The target is an SCP2 domain-containing protein from a Planctomycetota bacterium.

Target sequence: MSDDLAAAFADLQSRYKPNVLDQELSFYFSLGDDPGQKWTARLTPEAMEFSRGKTEGCDVFLKTDEDLFLQLIRGQYKPSMMDFMSGKISSNDPLKLTLLKDCFSR

Starting nanobody, numbered sequentially along the chain: QVQLQESGGGLVQTGGSLRLSCKASGRFFIYFAMAWSRQAPGKQREFVASIRAVDGKTYYSGSVKGRFTVSRDNAKETVYLQMNDLKPEDSAVYYCAATFDLFFDGPGDDYDYWGRGTQVTVSS

Predicted complex (target, then binder):
């Protein structure tokens, strides 16, 4: 479970495109019901950093279950605003997922 | 429910210009990627232009790039298509379309909502 998520974030980091963002954008992920599956990612023009745990003041919160998150980063799930309206996935700023996608190679 | 209403079509001479409008009804305009497609008689509907929600990035088909401009006005809940240097081959019914897909990447016809269309006829 946590090994899968740690590997997923490392994979994202390896696919990160520098110079797509012109400012920092930070994400707090709450993945499933396990309180130990909270993650922070910081995306800058230069790099992506990630760590386990919540960081205060992140720009974007994203709550989803672990399996759906893994599908998302593997390109197996295509999120829509309807998913946020139905509660399948939640965020304070769903449009930022478009920018998140921009930052990573396939 | 989302309803899309196109306007601004008509008859124009080759080399002329038209501006199409698409008014969206509904509460969620700012979340839509918006697009224009067109269909001439006997042909498949084809992508013309789109504009995404998060930052207004635009995409164009090769046949219209440099001549057409898509834009949006979130306060008026309207998307526009400015069509310049019109040619007879631009004659078609033009459809406004919208999607909630957050990973929308431009070309295609997989949209959630469609308007009824407005006729554009370019005479020689």
């Amino acid at each position: 479970m946590s090994d899968d998520l740690a590997a997923a974030f490392a994979d994202l980091q390896s696919r990160y495109k520098p110079n797509v963002l012109d400012q920092e954008l930070s994400f707090y992920f709450s993945l499933g019901d396990d309180p130990g599956q909270k993650w922070t990612a910081r995306l800058t023009p230069e790099a992506m950093e990630f760590s386990r745990g919540k960081t205060e003041g992140c720009d974007v919160f994203l709550k989803t279950d672990e399996d759906l998150f893994l599908q998302l980063i593997r390109g197996q799930y295509k999120p829509s605003m309807m998913d946020f309206m139905s509660g399948k996935i939640s965020s304070n700023d769903p449009l930022k997922l478009t920018l998140l996608k921009d930052c990573f190679s396939r | 429910q989302v309803q899309l209403q196109e306007s601004g079509g008509g008859l124009v001479q080759t080399g002329g210009s038209l501006r199409l409008s698409c008014k969206a009804s509904g509460r969620f305009f700012i979340y839509f990627a918006m697009a224009w497609s067109r269909q001439a008689p006997g042909k498949q509907r084809e992508f013309v232009a789109s504009i995404r929600a998060v930052d207004g990035k635009t995409y164009y088909s090769g046949s219209v790039k440099g001549r057409f401009t898509v834009s949006r006005d979130n306060a008026k809940e309207t998307v526009y298509l400015q069509m310049n240097d019109l040619k007879p081959e631009d004659s078609a019914v033009y459809y406004c379309a919208a999607t909630f897909d957050l990973f929308f990447d431009g070309p295609g016809d997989d949209y959630d909502y469609w308007g009824r269309g407005t006729q554009v006829t370019v005479s020689s």

All the structures and binding changes described here come from computation, and none was measured at the bench.

The Val54Ile, Asp101Glu variant is built from the starting design and is predicted to be much the weaker binder. In CDR2, Val54 sits against the target's Leu95, Thr98 and Leu99, while Asp101 in CDR3 only grazes the target's Pro79 and Ser80. Each substitution adds just one carbon, yet the variant cannot be placed reliably. Crowding at position 54 is plausible, though either change could be responsible.

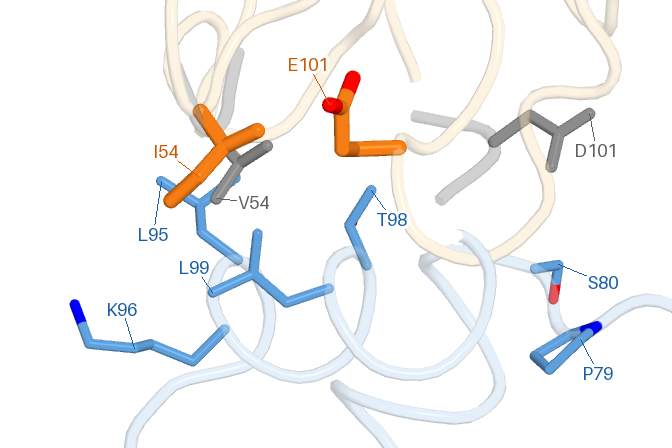
Val54Ile and Asp101Glu near target Pro79, Ser80, Leu95, Thr98 and Leu99, with old side chains gray, new ones orange and target residues blue. Throughout, dashed lines are the polar contacts of just the one model drawn; the text counts only contacts that most of the models share.

With Arg52Ser and Phe103Tyr, predicted binding is greatly diminished. Arg52 in CDR2 lies against the target's Thr98 and forms a salt bridge with its Asp102, which a short, neutral serine cannot do. Phe103 in CDR3 contacts the target's Leu72, Pro79, Leu97 and Lys101, largely greasy surroundings for a new hydroxyl. No dependable pose emerges to tell these possible costs apart.

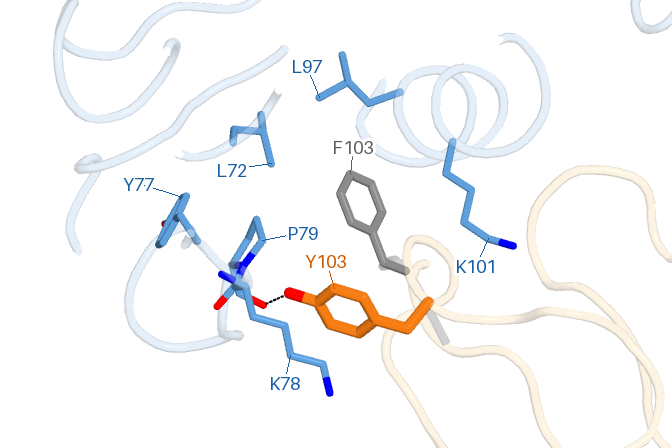
Phe103Tyr beside target Leu72, Pro79, Leu97 and Lys101.

Carrying Phe100Tyr alone, the binder is expected to attach far less firmly. Phe100 in CDR3 makes a main-chain hydrogen bond with the target's Met81 and rests on Met81, Met82 and Met85. The variant's placement is uncertain, but the only addition is a hydroxyl, so I infer that this methionine patch has little room or liking for a polar tip.

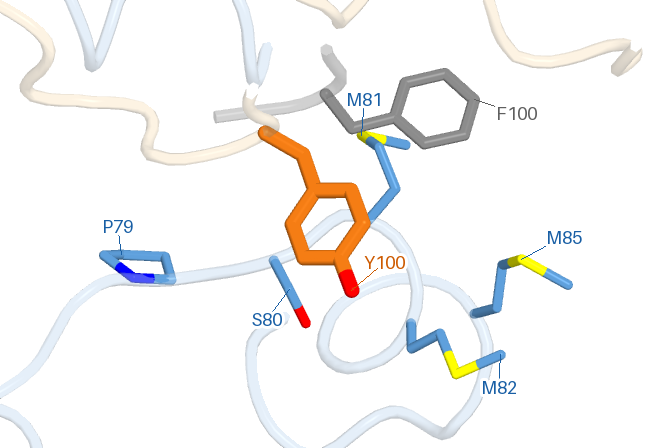
Phe100Tyr beside target Met81, Met82 and Met85.

The binder is altered by Leu102Ile, and its modelled grip loosens. Leu102 is the hub of CDR3, touching the target's Pro79, Ser80, Met81, Phe84, Pro94, Leu95 and Leu97, with backbone hydrogen bonds to Pro79 and Thr98. Isoleucine is just as large and greasy but branches closer to the backbone, and it yields no convincing pose. Shape therefore seems to matter here as well as hydrophobicity.

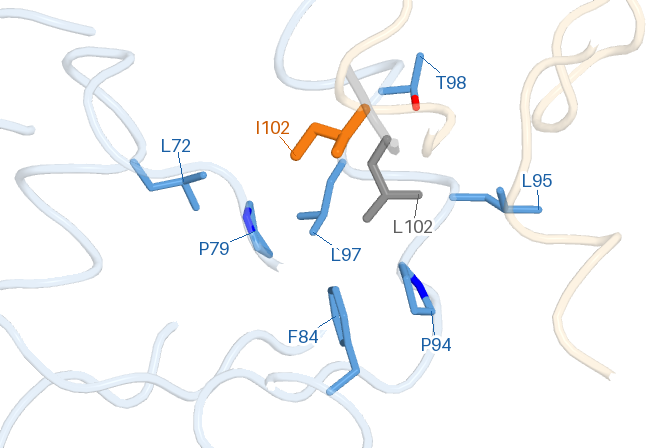
Leu102Ile among target Pro79, Phe84, Pro94, Leu95 and Leu97.

For Phe28Val with Arg52Val, computed affinity declines steeply from the running best, still the starting design. Phe28 in CDR1 leans on the target's Met85, and valine has less reach. Valine at 52 also gives up the charge that pairs with the target's Asp102. The pose is too uncertain to show which matters more.

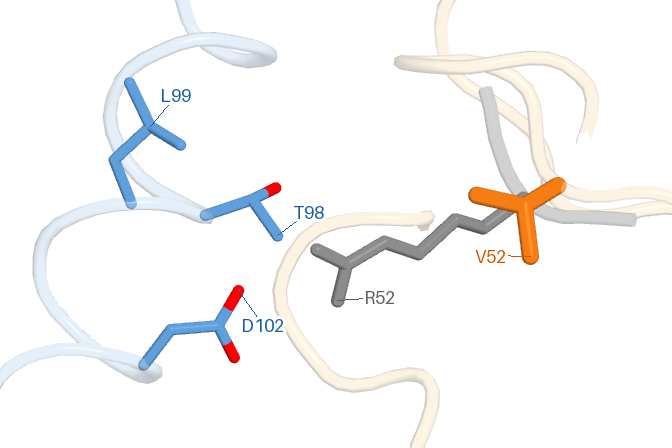
Arg52Val near target Thr98, Leu99 and Asp102.

The Tyr31Gly, Leu102Arg variant is predicted to be a far weaker binder. Tyr31 in CDR1 lies across the target's Met81 and Leu95, and glycine removes that side chain altogether. Arginine at 102 brings a long, charged group to a mostly hydrophobic site. Either could account for the lack of a trustworthy complex.

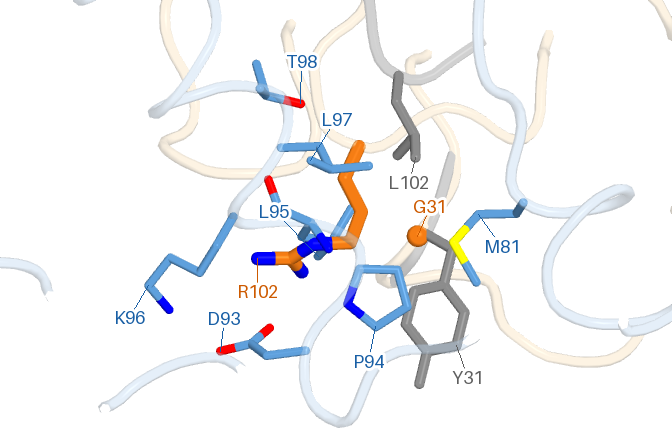
Leu102Arg and Tyr31Gly, overlaid on the earlier pose, near target Met81, Pro94, Leu95, Leu97 and Thr98.

With Phe100Leu and Phe103Ile, predicted binding is roughly preserved. Leu100 keeps the main-chain hydrogen bond to the target's Met81 and the contacts with Met81 and Met82, but falls short of Met85. Ile103 keeps the target's Pro79 and Lys101, loses Leu72 and Leu97, and picks up Lys78. Smaller hydrophobic side chains are evidently tolerated, at least as a pair, though the running best does not change.

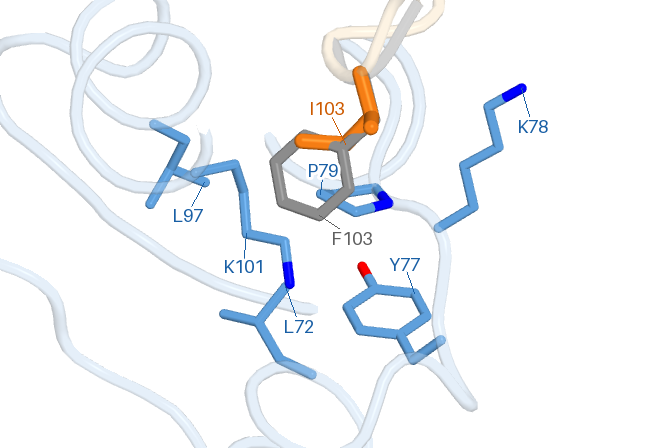
Phe103Ile beside target Leu72, Lys78, Pro79, Leu97 and Lys101.

Carrying Phe28Ile and Arg52His, the binder should, by the prediction, attach much less firmly, and no reliable pose is found. Isoleucine offers the target's Met85 a smaller surface, while histidine is shorter than arginine and mostly neutral, a poor salt-bridge partner for the target's Asp102. Losses keep accompanying the removal of Arg52, which implicates it, although a second substitution has always been present.

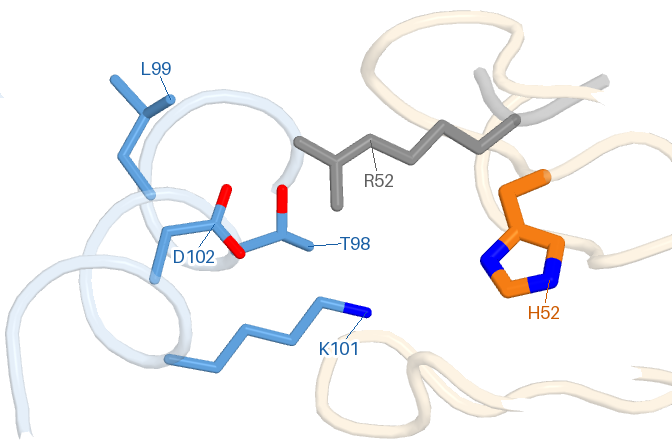
Arg52His near target Thr98, Lys101 and Asp102.

Altering the binder by Leu102Thr loosens its predicted grip and leaves the pose in doubt. Threonine branches early, as isoleucine does, and is also smaller and polar. It probably cannot fill the space that leucine occupies between the target's Phe84, Leu95 and Leu97.

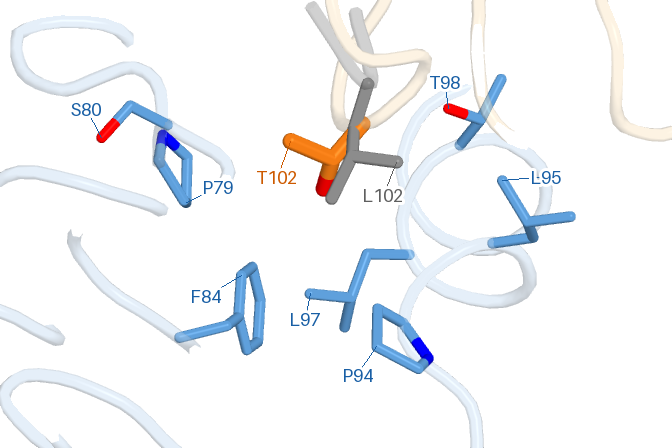
Leu102Thr among target Pro79, Phe84, Leu95, Leu97 and Thr98.

Tyr31Phe with Asp105Met brings a large decline in computed affinity from the running best. Phenylalanine retains the ring that meets the target's Met81 and Leu95, and Asp105 in CDR3 only skims the target's Lys101. The variant has no dependable pose, and those contacts do not explain so large a loss. The missing hydroxyl or negative charge may matter in less direct ways.

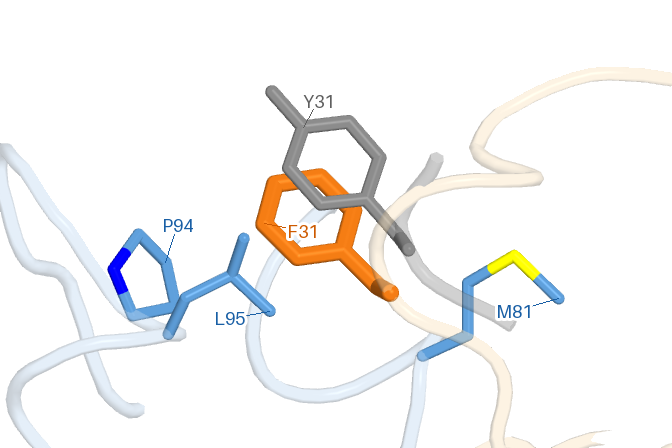
Tyr31Phe beside target Met81, Pro94 and Leu95.

The Tyr31Phe, Leu102Phe variant is also predicted to bind far more weakly, with no settled placement. A rigid ring at 102 may fit poorly where leucine nestles against the target's Pro79, Phe84 and Leu97. Tyr31Phe has now appeared in two large losses, however, so the missing hydroxyl is a suspect as well.

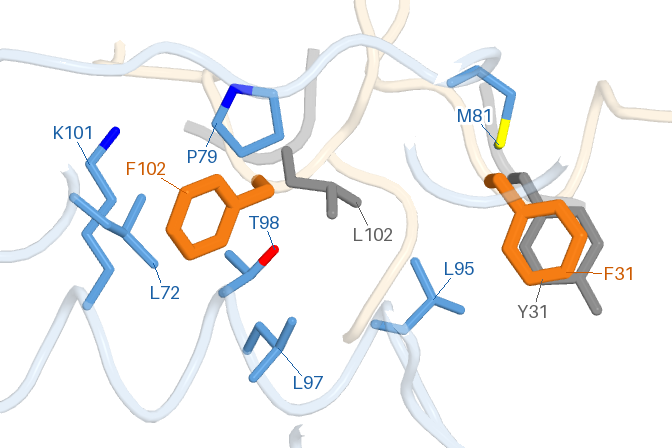
Leu102Phe and Tyr31Phe near target Pro79, Met81, Leu95, Leu97 and Thr98.

With Val54Phe and Leu102Tyr, modelled binding is sharply diminished. Both positions normally present compact aliphatic groups to the target's helix around Leu95, and both now carry aromatic rings. Too much bulk is a reasonable guess, but there is no credible pose to check it against.

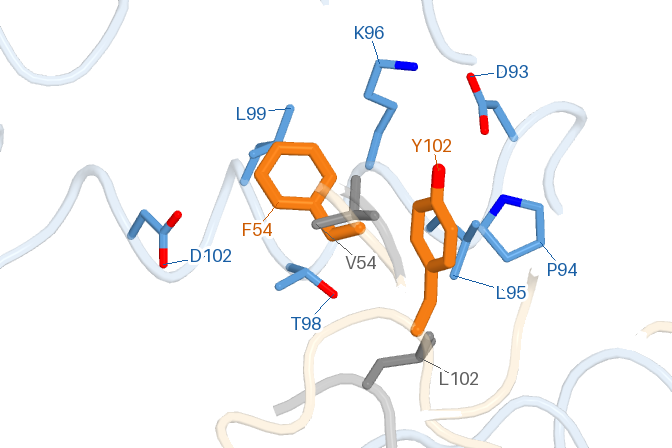
Leu102Tyr and Val54Phe, overlaid on the earlier pose, near target Pro94, Leu95, Thr98 and Leu99.

Carrying Val54Ala and Leu102Phe, the binder is expected to attach less firmly. This time there is a pose to inspect, and it has shifted. Ala54 still touches the target's Leu95, Thr98 and Leu99. Phe102 keeps the target's Pro79, Phe84, Pro94 and Leu97, but loses Ser80, Met81, Leu95 and both backbone hydrogen bonds.

The binder's Phe100 also loses its hydrogen bond to Met81 and its contact with Met82. In CDR1, Phe28 moves from the target's Met85 to Met81, Phe32 reaches Met81, and Tyr31 gains Pro94. My reading is that the larger ring unseats the CDR3 backbone and the new contacts do not compensate, though Val54Ala may contribute.

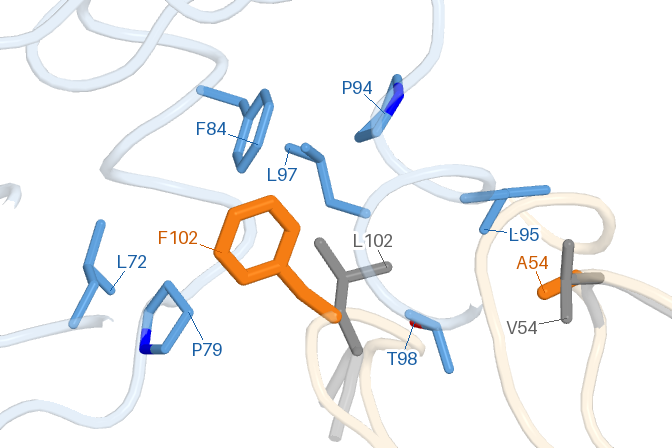
Leu102Phe and Val54Ala near target Pro79, Phe84, Pro94, Leu95, Leu97 and Thr98.

The binder is altered by Phe28Met and Ile30Lys, and its predicted grip tightens. Met28 rests on the target's Met85 as phenylalanine did, and Lys30, like the isoleucine before it, only brushes the target's Leu95. The contacts therefore do not explain the gain. Flexible methionine may settle better on Met85, or lysine may suit a peripheral position. Both substitutions are carried forward as the new running best.

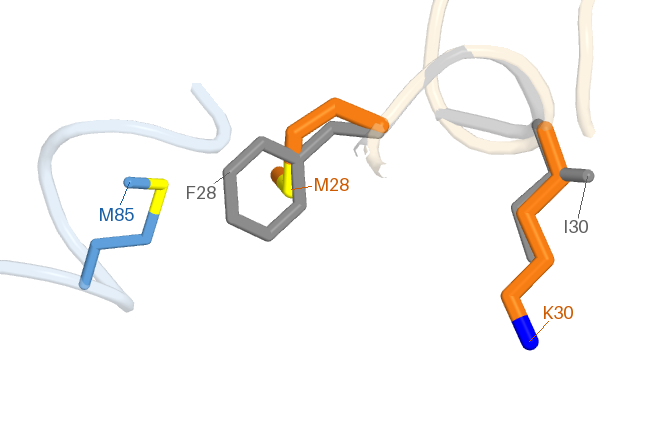
Phe28Met and Ile30Lys, with target Met85.

Asp101Arg gives an improvement in computed affinity over the running best. In that design the binder's Asp101 has come to form a salt bridge with the target's Lys78. Arg101 gives this up and only lightly touches the target's Pro79 and Ser80. The bridge is thus dispensable, and no new contact accounts for the gain; an effect on loop conformation or overall charge is possible. Arg101 joins the running best.

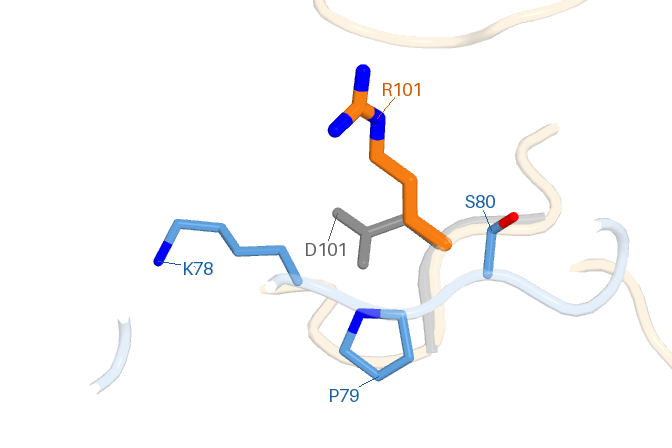
Asp101Arg near target Lys78, Pro79 and Ser80.

The Leu102Tyr, Phe103Gln variant, built from this new running best, is predicted to be much the weaker binder and cannot be positioned with confidence. Tyrosine puts a bulky, polar-tipped ring at the hub of CDR3, while glutamine offers an amide where phenylalanine lay against the target's Leu72, Pro79 and Leu97. Both plausibly spoil the hydrophobic center of the interface.

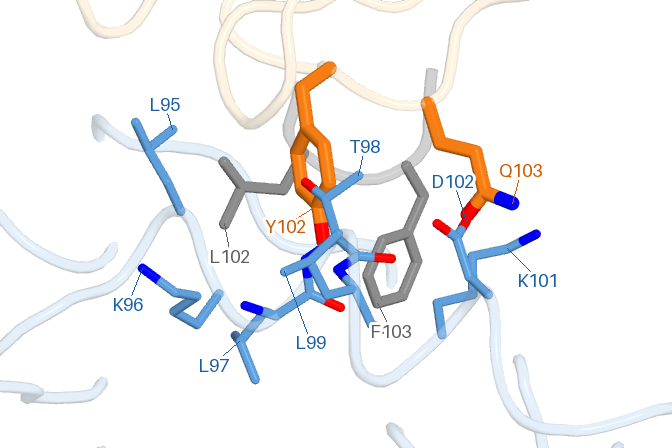
Leu102Tyr and Phe103Gln, overlaid on the earlier pose, near target Leu95, Leu97, Thr98 and Lys101.

With Ala53Met and Val54Gln, predicted binding is greatly diminished. Ala53 in CDR2 sits against the target's Leu95, beside Val54. Both replacements are longer, and glutamine is polar too. The pose is unreliable, but the result fits the idea that this part of CDR2 lies close to the helix and needs small side chains.

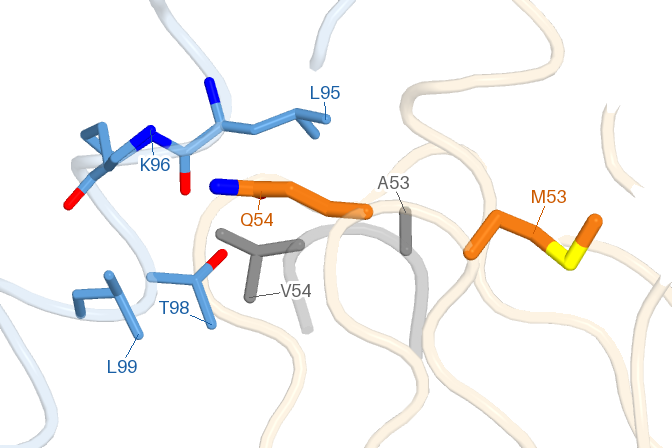
Val54Gln and Ala53Met, overlaid on the earlier pose, near target Leu95, Lys96, Thr98 and Leu99.

Carrying Phe100Leu and Arg101Lys, the binder is expected to attach more firmly. Leu100 again keeps the main-chain hydrogen bond and the contacts with the target's Met81 and Met82 while letting go of Met85. Lys101 remains positive and marginal, near the target's Pro79 and Ser80, and the binder's Phe103 gains a contact with the target's Lys78. The loop may be seated a little better, but neither substitution can take the credit alone. Both are kept.

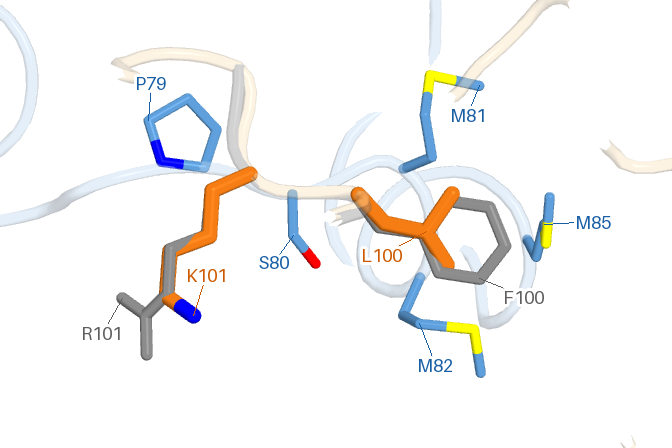
Phe100Leu and Arg101Lys near target Pro79, Ser80, Met81, Met82 and Met85.

That variant is the best design overall. It differs from the start by Phe28Met, Ile30Lys, Phe100Leu and Asp101Lys, has a confidently modelled interface, and is predicted to bind far more strongly.

Final sequence: QVQLQESGGGLVQTGGSLRLSCKASGRMFKYFAMAWSRQAPGKQREFVASIRAVDGKTYYSGSVKGRFTVSRDNAKETVYLQMNDLKPEDSAVYYCAATLKLFFDGPGDDYDYWGRGTQVTVSS

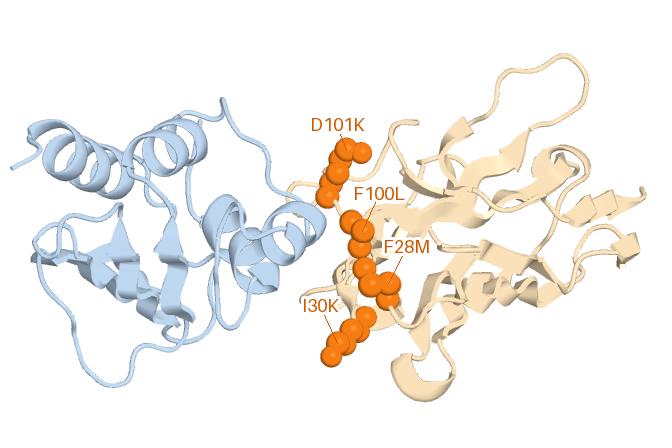
The final complex, with the target pale blue, the binder pale orange and the side chains that differ from the start as orange spheres.

The predictions favor a binder whose CDR3 lays well-fitted hydrophobic side chains on this target while keeping backbone hydrogen bonds to its Pro79, Met81 and Thr98. At the center is the binder's Leu102, against the target's Phe84, Leu95 and Leu97; every variant that replaces it fares worse. Position 100 takes leucine or phenylalanine against the target's Met81 and Met82, but not tyrosine. Position 103 appears to need a hydrophobic group beside the target's Pro79, with phenylalanine also reaching Leu72 and Leu97.

Around that core, on the evidence of paired substitutions, the predictions favor Arg52 opposite the target's Asp102, small nonpolar residues at 53 and 54 against its Leu95 helix, and Tyr31 over its Met81 and Leu95. The gains come with methionine at 28, leucine at 100 and positive residues at the peripheral positions 30 and 101. What they argue against is early branching, rings or charge at 102, polar groups at 100 and 103, extra bulk at 53 and 54, and giving up Arg52 or Tyr31.